Nanobody substitutions against an ASCH domain protein

The target is an ASCH domain-containing protein from Enterobacterales, and the sequence used here may be a single domain of it. The site is made mostly of helices and loops, with a few strand residues, and it mixes charged and nonpolar side chains. All structures and binding effects here are computed rather than measured, so they may be mistaken.

Target sequence: MQQLTLVPRLMPAVRSGEKTSTIRWQEGDITMGPLRLVNQHDETDAVIVWVTQVDTLRLSEVAATLGKQEEWPDEVLLEGMREHYPEIRLSSEVQLITHLTPAETLQKLTKQ

Starting nanobody, 119 residues: EVQLQESGGGLVQAGGSLRLSCAASGRTFSIEEMGWFRQAPGKEREFVAEILWKSGYTYYADSVKGRFTISRDNAKNTVYLQMNSLKPEDTAVYYCAAGQFFSDSPAYWGQGTQVTVSS

Predicted starting complex, target first:
């Protein structure tokens, strides 16, 4: 099963269903289907989500694609992404990975 | 732009309590979570507590579970940190922070408020 790590601060947002996307740059390919999201400091703290869409686009286009252009100003987004990816630019092509909530994923996996 | 203003820090004896407040102003609709970090002298800044803005779900560092409670007043765009059973190890500058779900660290930070717990 494909896997990505998250910082501990973001795990609750995924579990609550408030976070349903993640932005990755120059990492391995993520495909549609099950994805294990893991707390980078605690491998037992993990959650399964279902990837429904993977977009390749410029970082500068992500906020508009998610309808968050007012919430995510370019400077704030770039600075936040540079914490993890020091060389990233607004022109960098990223993967925008969209997924179901953990609750929706469980429902999908248990239906026949 | 979001501005965060902390209050409520001070000096307290071990076993005592303090309540910190953090008021947000500006583009507050952009806040997806708010929380608290702390930094003791000579140590790295560490996570203390957060609250998810829409759901109200709360999360705590292990070192403060059962002693600290984060809460919010949505009408005032304010979060509170109730700190009970304080220990000398809780002595630090406490920073209010707020941000969005795309980054590892919160985007917006307060100036910090000193909490000192004497034995």
């Amino acid at each position: 099963m494909q896997q990505l790590t998250l910082v501990p601060r973001l795990m609750p947002a995924v579990r609550s269903g408030e976070k349903t996307s993640t932005i990755r740059w120059q990492e391995g390919d993520i495909t549609m289907g099950p994805l294990r999201l893991v707390n980078q400091h605690d491998e037992t703290d993990a959650v399964i989500v279902w990837v429904t869409q993977v977009d390749t686009l410029r970082l500068s286009e992500v906020a508009a694609t998610l309808g968050k252009q007012e919430e995510w100003p370019d400077e704030v987004l770039l600075e936040g992404m540079r914490e993890h990816y020091p060389e990233i630019r607004l022109s960098s092509e990223v993967q925008l990975i969209t997924h179901l909530t953990p609750a929706e994923t469980l429902q999908k996996l248990t239906k026949q | 732009e979001v501005q965060l203003q902390e209050s409520g820090g001070g000096l307290v004896q071990a076993g005592g309590s303090l309540r910190l407040s953090c008021a947000a102003s500006g583009r507050t609709f952009s806040i997806e979570e708010m929380g608290w970090f702390r930094q003791a002298p000579g140590k790295e800044r560490e996570f203390v507590a957060e609250i998810l803005w829409k759901s109200g779900y709360t999360y705590y560092a292990d070192s403060v579970k059962g002693r600290f409670t984060i809460s919010r007043d949505n009408a005032k765009n304010t979060v509170y940190l109730q700190m009970n059973s304080l220990k000398p190890e809780d002595t630090a500058v406490y920073y209010c922070a707020a941000g969005q779900f795309f980054s590892d660290s919160p985007a917006y930070w307060g100036q910090g408020t000193q909490v000192t717990v004497s034995s």

Numbering runs sequentially along each chain and follows no antibody scheme. At the start, the nanobody's CDR1 lies mainly against the target loop around Lys68 to Trp72, and CDR2 faces target Pro12, Ala13 and Glu18. CDR3 runs past target Arg9 and reaches the helix bearing Glu83 and His84. Every substitution is in the nanobody, and each mutant is built on and compared with the incumbent, the best design up to that point.

1. Phe29Ser is expected to help. In CDR1, the phenylalanine rests against target Glu70, whereas the serine only grazes Glu70 and Glu71. Its neighbours gain contact: nanobody Arg27 meets target Pro73, and nanobody Glu32 settles against target Glu71 and Trp72. Removing a bulky ring from beside this acidic loop may let CDR1 sit more closely. The mutant becomes the incumbent.

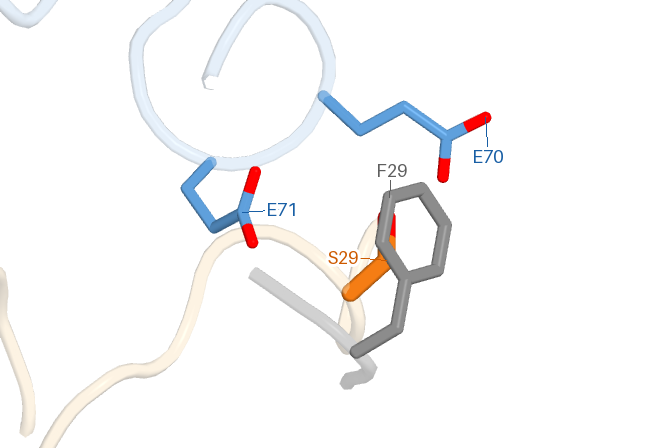
Phe29Ser beside target Glu70 and Glu71, with the old side chain in gray, the new one in orange and target residues in blue. Throughout, dashed lines are the polar contacts of just the one model drawn; the text counts only contacts that most of the models share.

2. Tyr59Ile is expected to hurt. Either side chain at this CDR2 position lies against target Pro12, but with isoleucine the nearby nanobody Tyr57 loses contact with target Ser16. The cost may therefore come from how the surrounding segment sits in this design. Tyr59 stays.

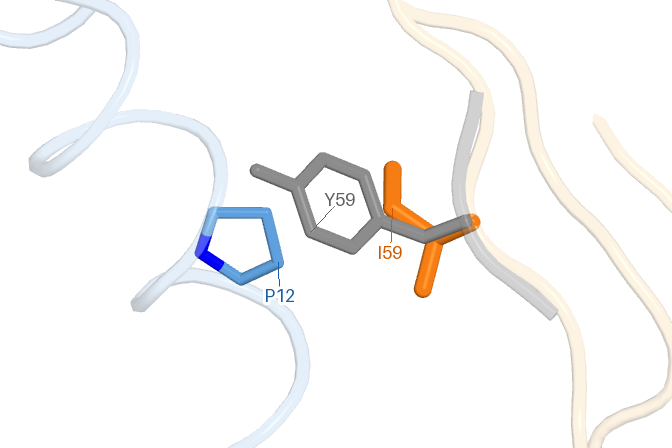
Tyr59Ile with target Pro12.

3. Tyr57Phe leaves predicted binding about the same. Both rings rest on target Ser16, which suggests that the hydroxyl adds little at this CDR2 position. The incumbent keeps its tyrosine.

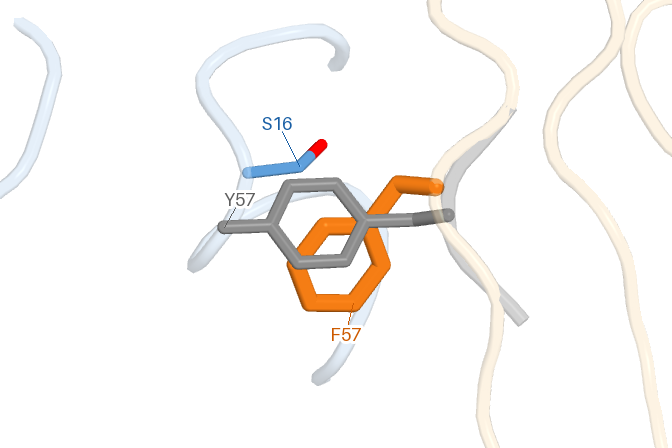
Tyr57Phe with target Ser16.

4. Glu33Trp is expected to hurt. The CDR1 glutamate forms a salt bridge with target Arg9, and tryptophan replaces it with simple packing. In CDR3, Pro106 also loses target Arg9, and Ser105 loses its backbone hydrogen bond to target Glu83. Some new packing appears elsewhere, but a large ring that leaves the arginine's charge unpaired and disturbs CDR3 is probably a poor trade. Glu33 is retained.

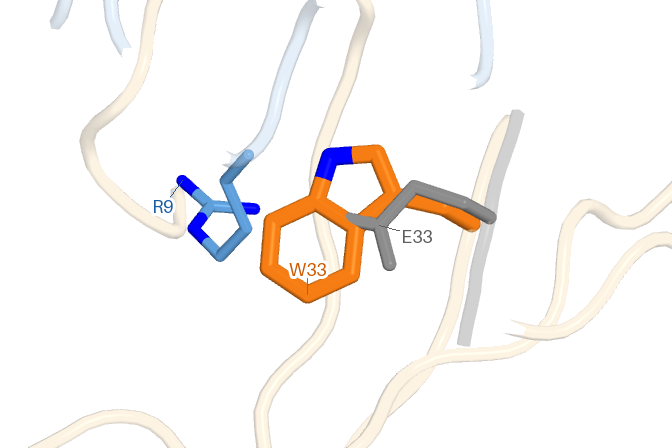
Glu33Trp with target Arg9.

5. Ser55Arg makes no appreciable difference to predicted binding. The CDR2 serine hydrogen-bonds to target Glu18 through both backbone and side chain. Arginine merely lies against that glutamate, without the salt bridge its charge might suggest. The serine's bonds appear dispensable, though Ser55 remains in the incumbent.

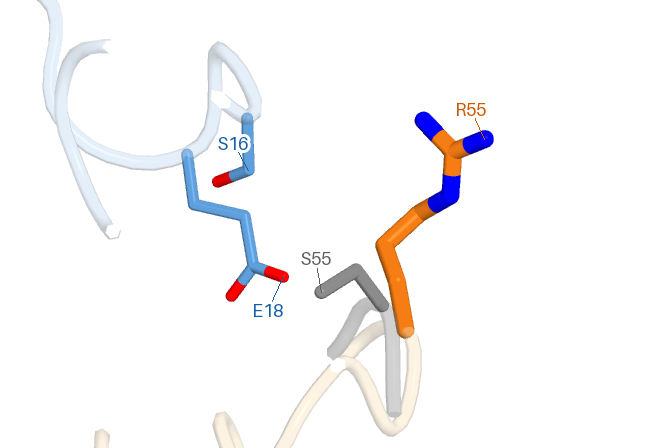
Ser55Arg with target Ser16 and Glu18.

6. Phe101Glu is expected to hurt badly. This CDR3 ring sits among target Leu10, Ala13, Glu18 and Lys19. Glutamate keeps the backbone hydrogen bond to Lys19, touches Trp72 and forms a salt bridge with Lys68, but it abandons the other three residues. Nanobody Gln100 also loses its hydrogen bond to the backbone of target Glu71. A new charge pair apparently cannot replace the ring's nonpolar packing, and Phe101 stays.

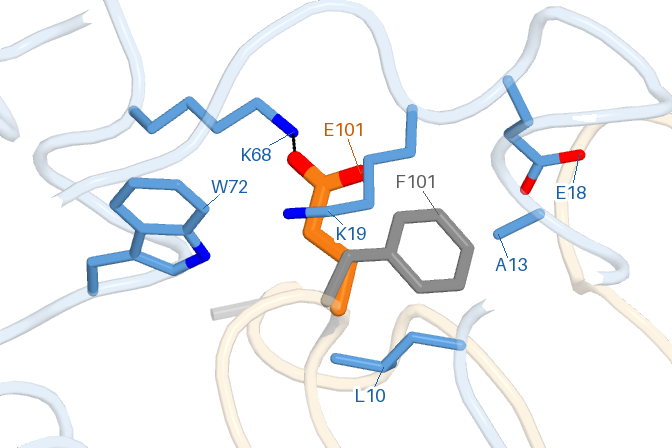
Phe101Glu with target Leu10, Ala13, Glu18, Lys19, Lys68 and Trp72.

7. Together, Arg27Ile + Tyr57Phe + Ser105Gly are expected to hurt. In CDR1, isoleucine gives up the arginine's contact with target Pro73 and finds no lasting partner. Phe57 shifts from target Ser16 to Pro12. In CDR3, glycine loses the side-chain hydrogen bond to target Glu83, while its backbone bonds to both Glu83 and Arg9. Tyr57Phe is neutral alone, so suspicion falls on the other substitutions or on the combination. None is kept.

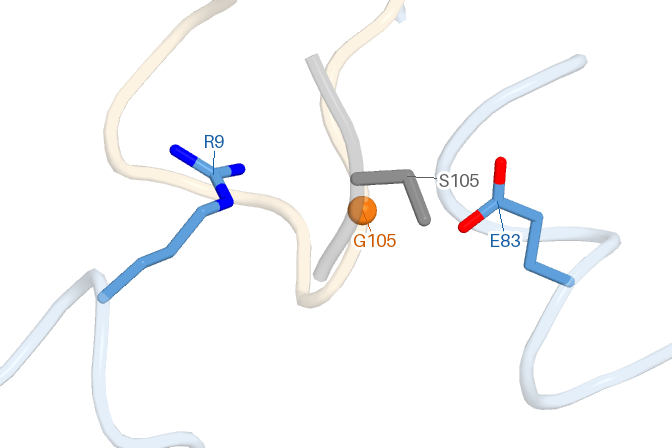
Ser105Gly with target Arg9 and Glu83.

8. With Glu33Leu, predicted binding is essentially unchanged. Leucine only brushes target Arg9 and Leu10, so the salt bridge from position 33 disappears. However, nanobody Glu50 in CDR2 now forms one with Arg9. That handover, which does not occur with tryptophan, may explain why leucine is tolerated. The incumbent stands.

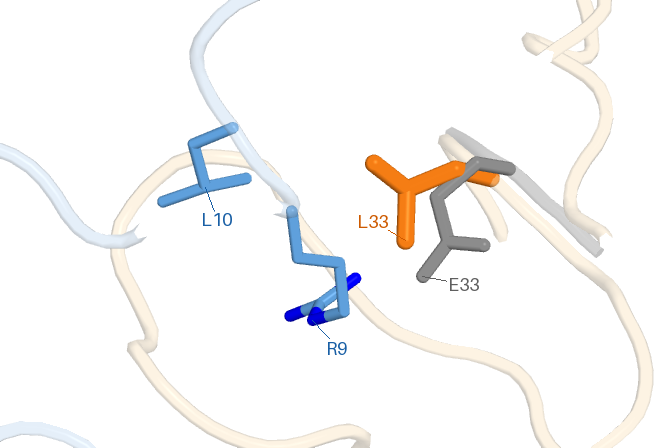
Glu33Leu with target Arg9 and Leu10.

9. Gln100Pro is expected to hurt. The CDR3 glutamine hydrogen-bonds to the backbone of target Glu71 and lies against Trp72. Proline does neither and makes only a backbone hydrogen bond to target Arg9. Nanobody Ser30 also loses target Glu71, although Ser29 gains a bond to the backbone of Glu70. A short, rigid ring probably lacks the reach needed here, and Gln100 is kept.

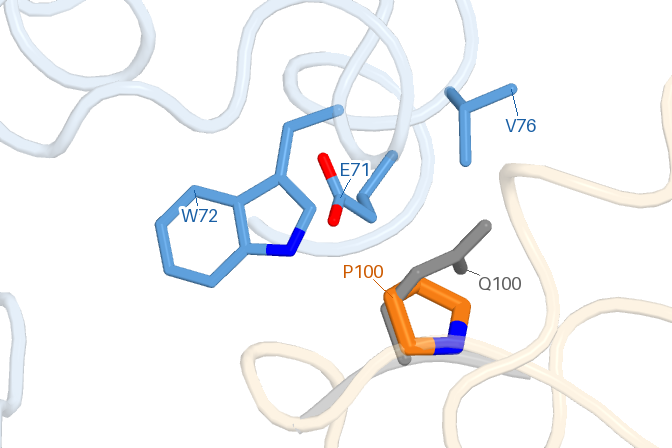
Gln100Pro with target Glu71, Trp72 and Val76.

10. The combination Glu33Asp + Glu50Asn + Leu52Val is expected to help. Aspartate preserves the salt bridge to target Arg9 and also packs against it. Where Glu50 only skims the target, asparagine lies against Arg9 and hydrogen-bonds to its backbone. Valine keeps target Ala13 and exchanges Glu18 for Pro12. Nanobody Phe47, a framework residue, now reaches target Pro8 and Arg9, and Tyr57 reaches target Arg15, while Ser55 loosens its hold on target Glu18. Three shorter side chains may let this face approach the target helix more closely, though none can be credited alone. All three enter the incumbent.

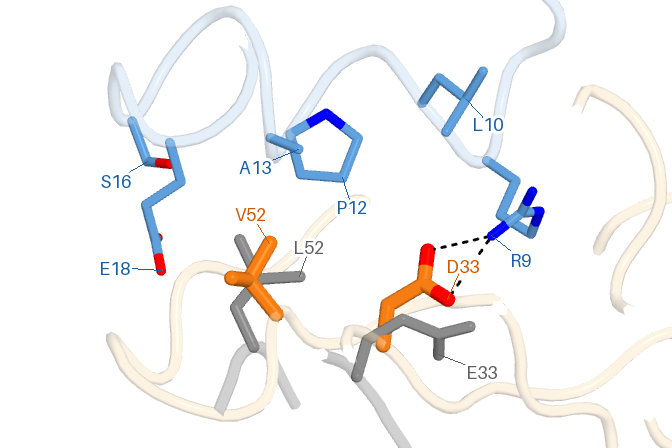
Leu52Val and Glu33Asp with target Arg9, Leu10, Pro12, Ala13, Ser16 and Glu18.

11. Val52Phe + Lys54Ser + Ser103Gly is expected to hurt. Phenylalanine keeps target Pro12 and Ala13 and adds Glu18. Ser54 loses the lysine's faint contacts with target Glu18 and Glu71, and Gly103 preserves the backbone hydrogen bond to target Arg9. Meanwhile, nanobody Asp33 stops packing on Arg9 and nanobody Glu32 stops packing on target Trp72. Bulk at 52 could be displacing CDR1, but its effect is not isolated. The mutant is dropped.

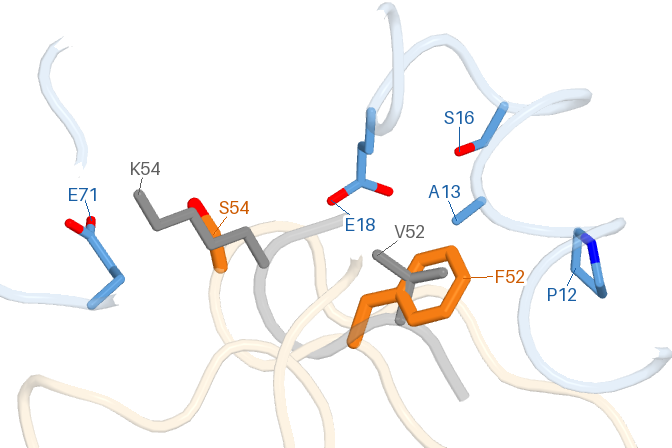
Val52Phe and Lys54Ser with target Pro12, Ala13, Ser16, Glu18 and Glu71.

12. Phe102Lys is expected to hurt severely. In the incumbent, this CDR3 ring occupies a hydrophobic patch formed by target Trp72, Val76, Leu77, Gly80 and Met81. With lysine, the complex cannot be modelled with confidence, so no new contacts can be described. Putting a charge into that patch probably removes a main anchor. Phe102 stays.

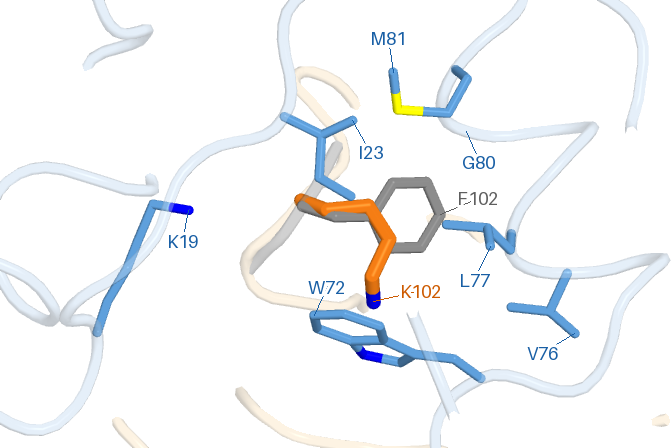
Phe102Lys with target Lys19, Ile23, Trp72, Val76, Leu77, Gly80 and Met81.

13. Ser105Gly on its own is expected neither to help nor to hurt. The side-chain hydrogen bond to target Glu83 goes, but the backbone bond survives, so the hydroxyl seems optional. This makes Arg27Ile a likelier culprit in mutant 7, although the background has since changed. The incumbent keeps Ser105.

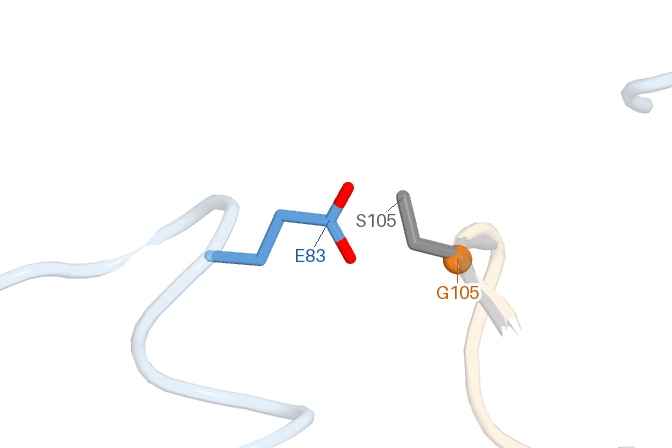
Ser105Gly with target Glu83.

14. For Ser29Gly, predicted binding holds level. Like serine, glycine makes only glancing contact with target Glu70 and Glu71. The benefit in mutant 1 therefore probably comes from removing the ring, with little owed to the serine hydroxyl. Ser29 remains.

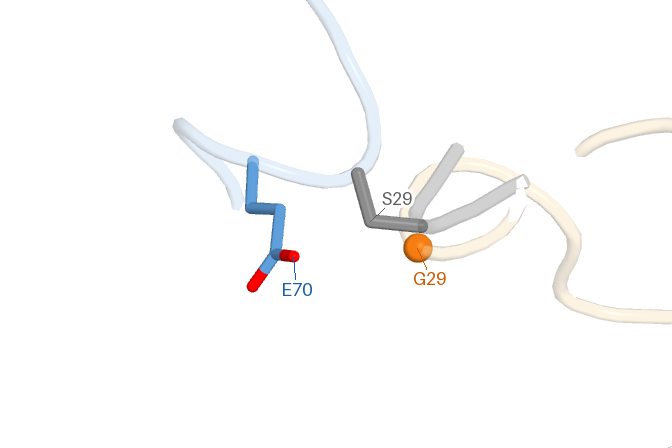
Ser29Gly with target Glu70.

15. Lys54Tyr + Tyr59Ser + Ser103Lys is expected to hurt substantially. Tyr54 scarcely reaches target Glu18, and Lys103 keeps the backbone bond to target Arg9 while adding contact with Gly80. In this incumbent, Tyr59 lies against target Pro8, Pro12 and Asp45 and hydrogen-bonds to Asn39 and Asp45. Serine retains only Pro12. Nanobody Phe47 and Asn50 also stop packing on target Arg9. Thinner coverage of this helix is a plausible cause, but the blame cannot be divided among the three. None is carried forward.

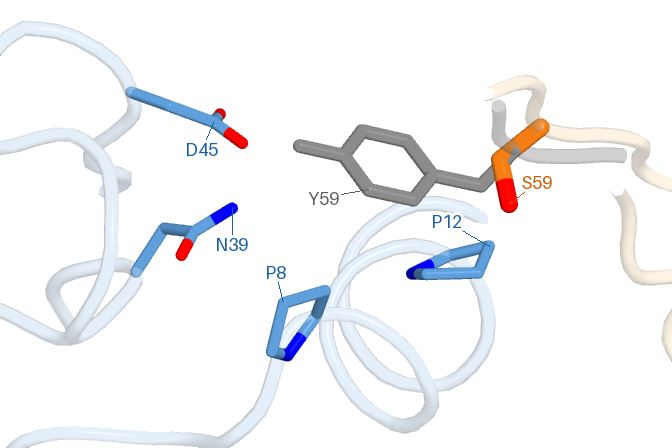
Tyr59Ser with target Pro8, Pro12, Asn39 and Asp45.

16. A large loss of predicted binding follows Ser29Phe + Asp33Gln + Val52Leu. Neutral glutamine gives up the salt bridge to target Arg9, and position 50, now asparagine, has no charge with which to take over. Leucine trades target Pro12 for Glu18. The restored Phe29 lies against target Glu70 and Glu71, while nanobody Glu32 loses its packing on target Glu71 and Trp72, reversing a gain from mutant 1. Any of these may contribute, and the incumbent is unchanged.

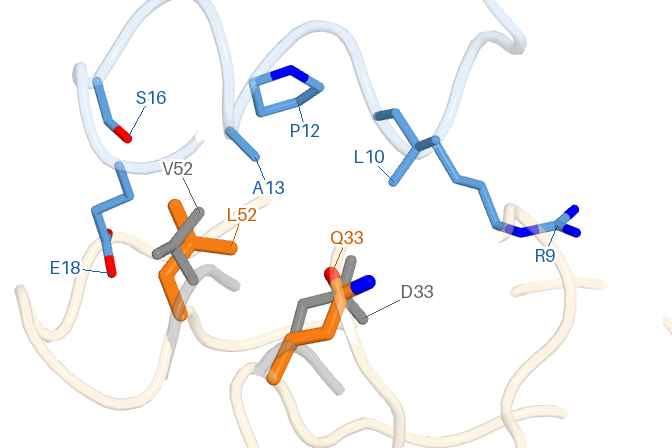
Val52Leu and Asp33Gln with target Arg9, Leu10, Pro12, Ala13, Ser16 and Glu18.

17. Tyr59Ile, made on the current incumbent, is expected to help. Isoleucine gives up the hydrogen bonds to target Asn39 and Asp45 but covers both Pro8 and Pro12. In mutant 2, where it is expected to hurt, it reaches only Pro12, as does the serine in mutant 15. The substitutions from mutant 10 may have placed it where a nonpolar side chain can span both prolines. The contacts alone do not explain why it outperforms tyrosine. This mutant becomes the incumbent.

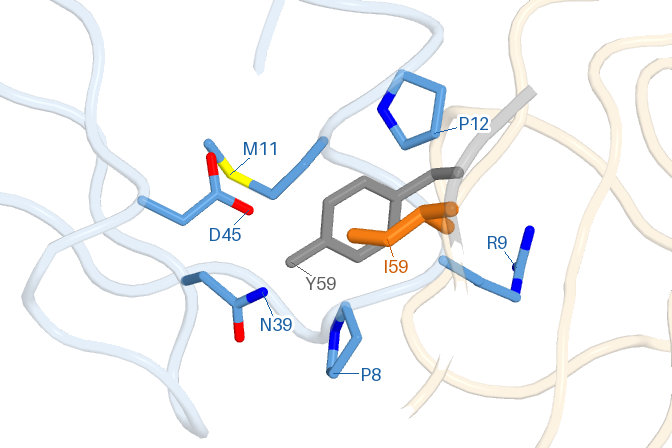
Tyr59Ile with target Pro8, Arg9, Met11, Pro12, Asn39 and Asp45.

18. Tyr57Leu + Phe102Tyr + Asp104Glu is expected to hurt greatly. Leu57 keeps target Pro12 and Ser16 but loses Arg15. Tyr102 still touches target Trp72, yet leaves Val76, Leu77, Gly80 and Met81 for Leu66 and Lys68. Glu104 stays against target Val7 and His84 but loses the aspartate's hydrogen bond to His84 and its backbone bond to Arg9. The hydrophobic patch may reject a hydroxyl, and the longer acid may spoil the bonding geometry, though neither is tested alone. The mutant is discarded.

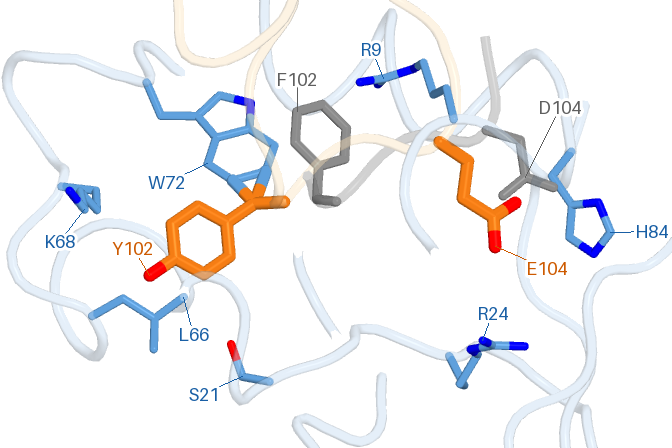
Phe102Tyr and Asp104Glu with target Arg9, Ser21, Arg24, Leu66, Lys68, Trp72 and His84.

The best design overall is mutant 17, which carries Phe29Ser + Glu33Asp + Glu50Asn + Leu52Val + Tyr59Ile. It is predicted to bind far better than the starting nanobody, and its interface is modelled with confidence.

Final nanobody: EVQLQESGGGLVQAGGSLRLSCAASGRTSSIEDMGWFRQAPGKEREFVANIVWKSGYTIYADSVKGRFTISRDNAKNTVYLQMNSLKPEDTAVYYCAAGQFFSDSPAYWGQGTQVTVSS

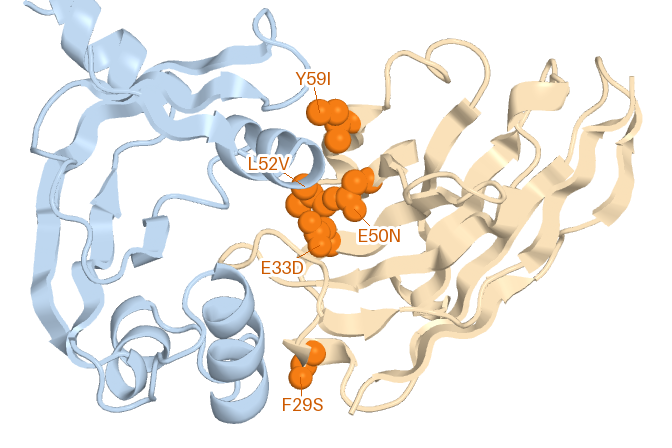
The whole final complex, with the target in pale blue, the nanobody in pale orange and the side chains that differ from the start as orange spheres.

The predictions favor a binder anchored by two CDR3 phenylalanines, with Phe101 against target Ala13, Glu18 and Lys19 and Phe102 in the hydrophobic patch between target Trp72 and Met81. They also favor surrounding target Arg9, using an acid at nanobody position 33, a backbone hydrogen bond from the arginine to Asn50, packing from Phe47 and Pro106, and bonds to the CDR3 backbone. Gln100 against target Trp72 is worth keeping. So, on less direct evidence, are Asp104 against target His84 and Glu32 against target Lys68 and Trp72.

Around these contacts, the predictions favor compact side chains: a small residue at 29, valine at 52 as part of the shortened trio with 33 and 50, and isoleucine at 59 once that trio is in place. Positions 55 and 105 tolerate the loss of their side-chain hydrogen bonds, and 57 can do without its hydroxyl. The things to avoid are a charge at 101 or 102, proline at 100, a large ring at 29 or 33, and probably any change that leaves target Arg9 without an acidic partner.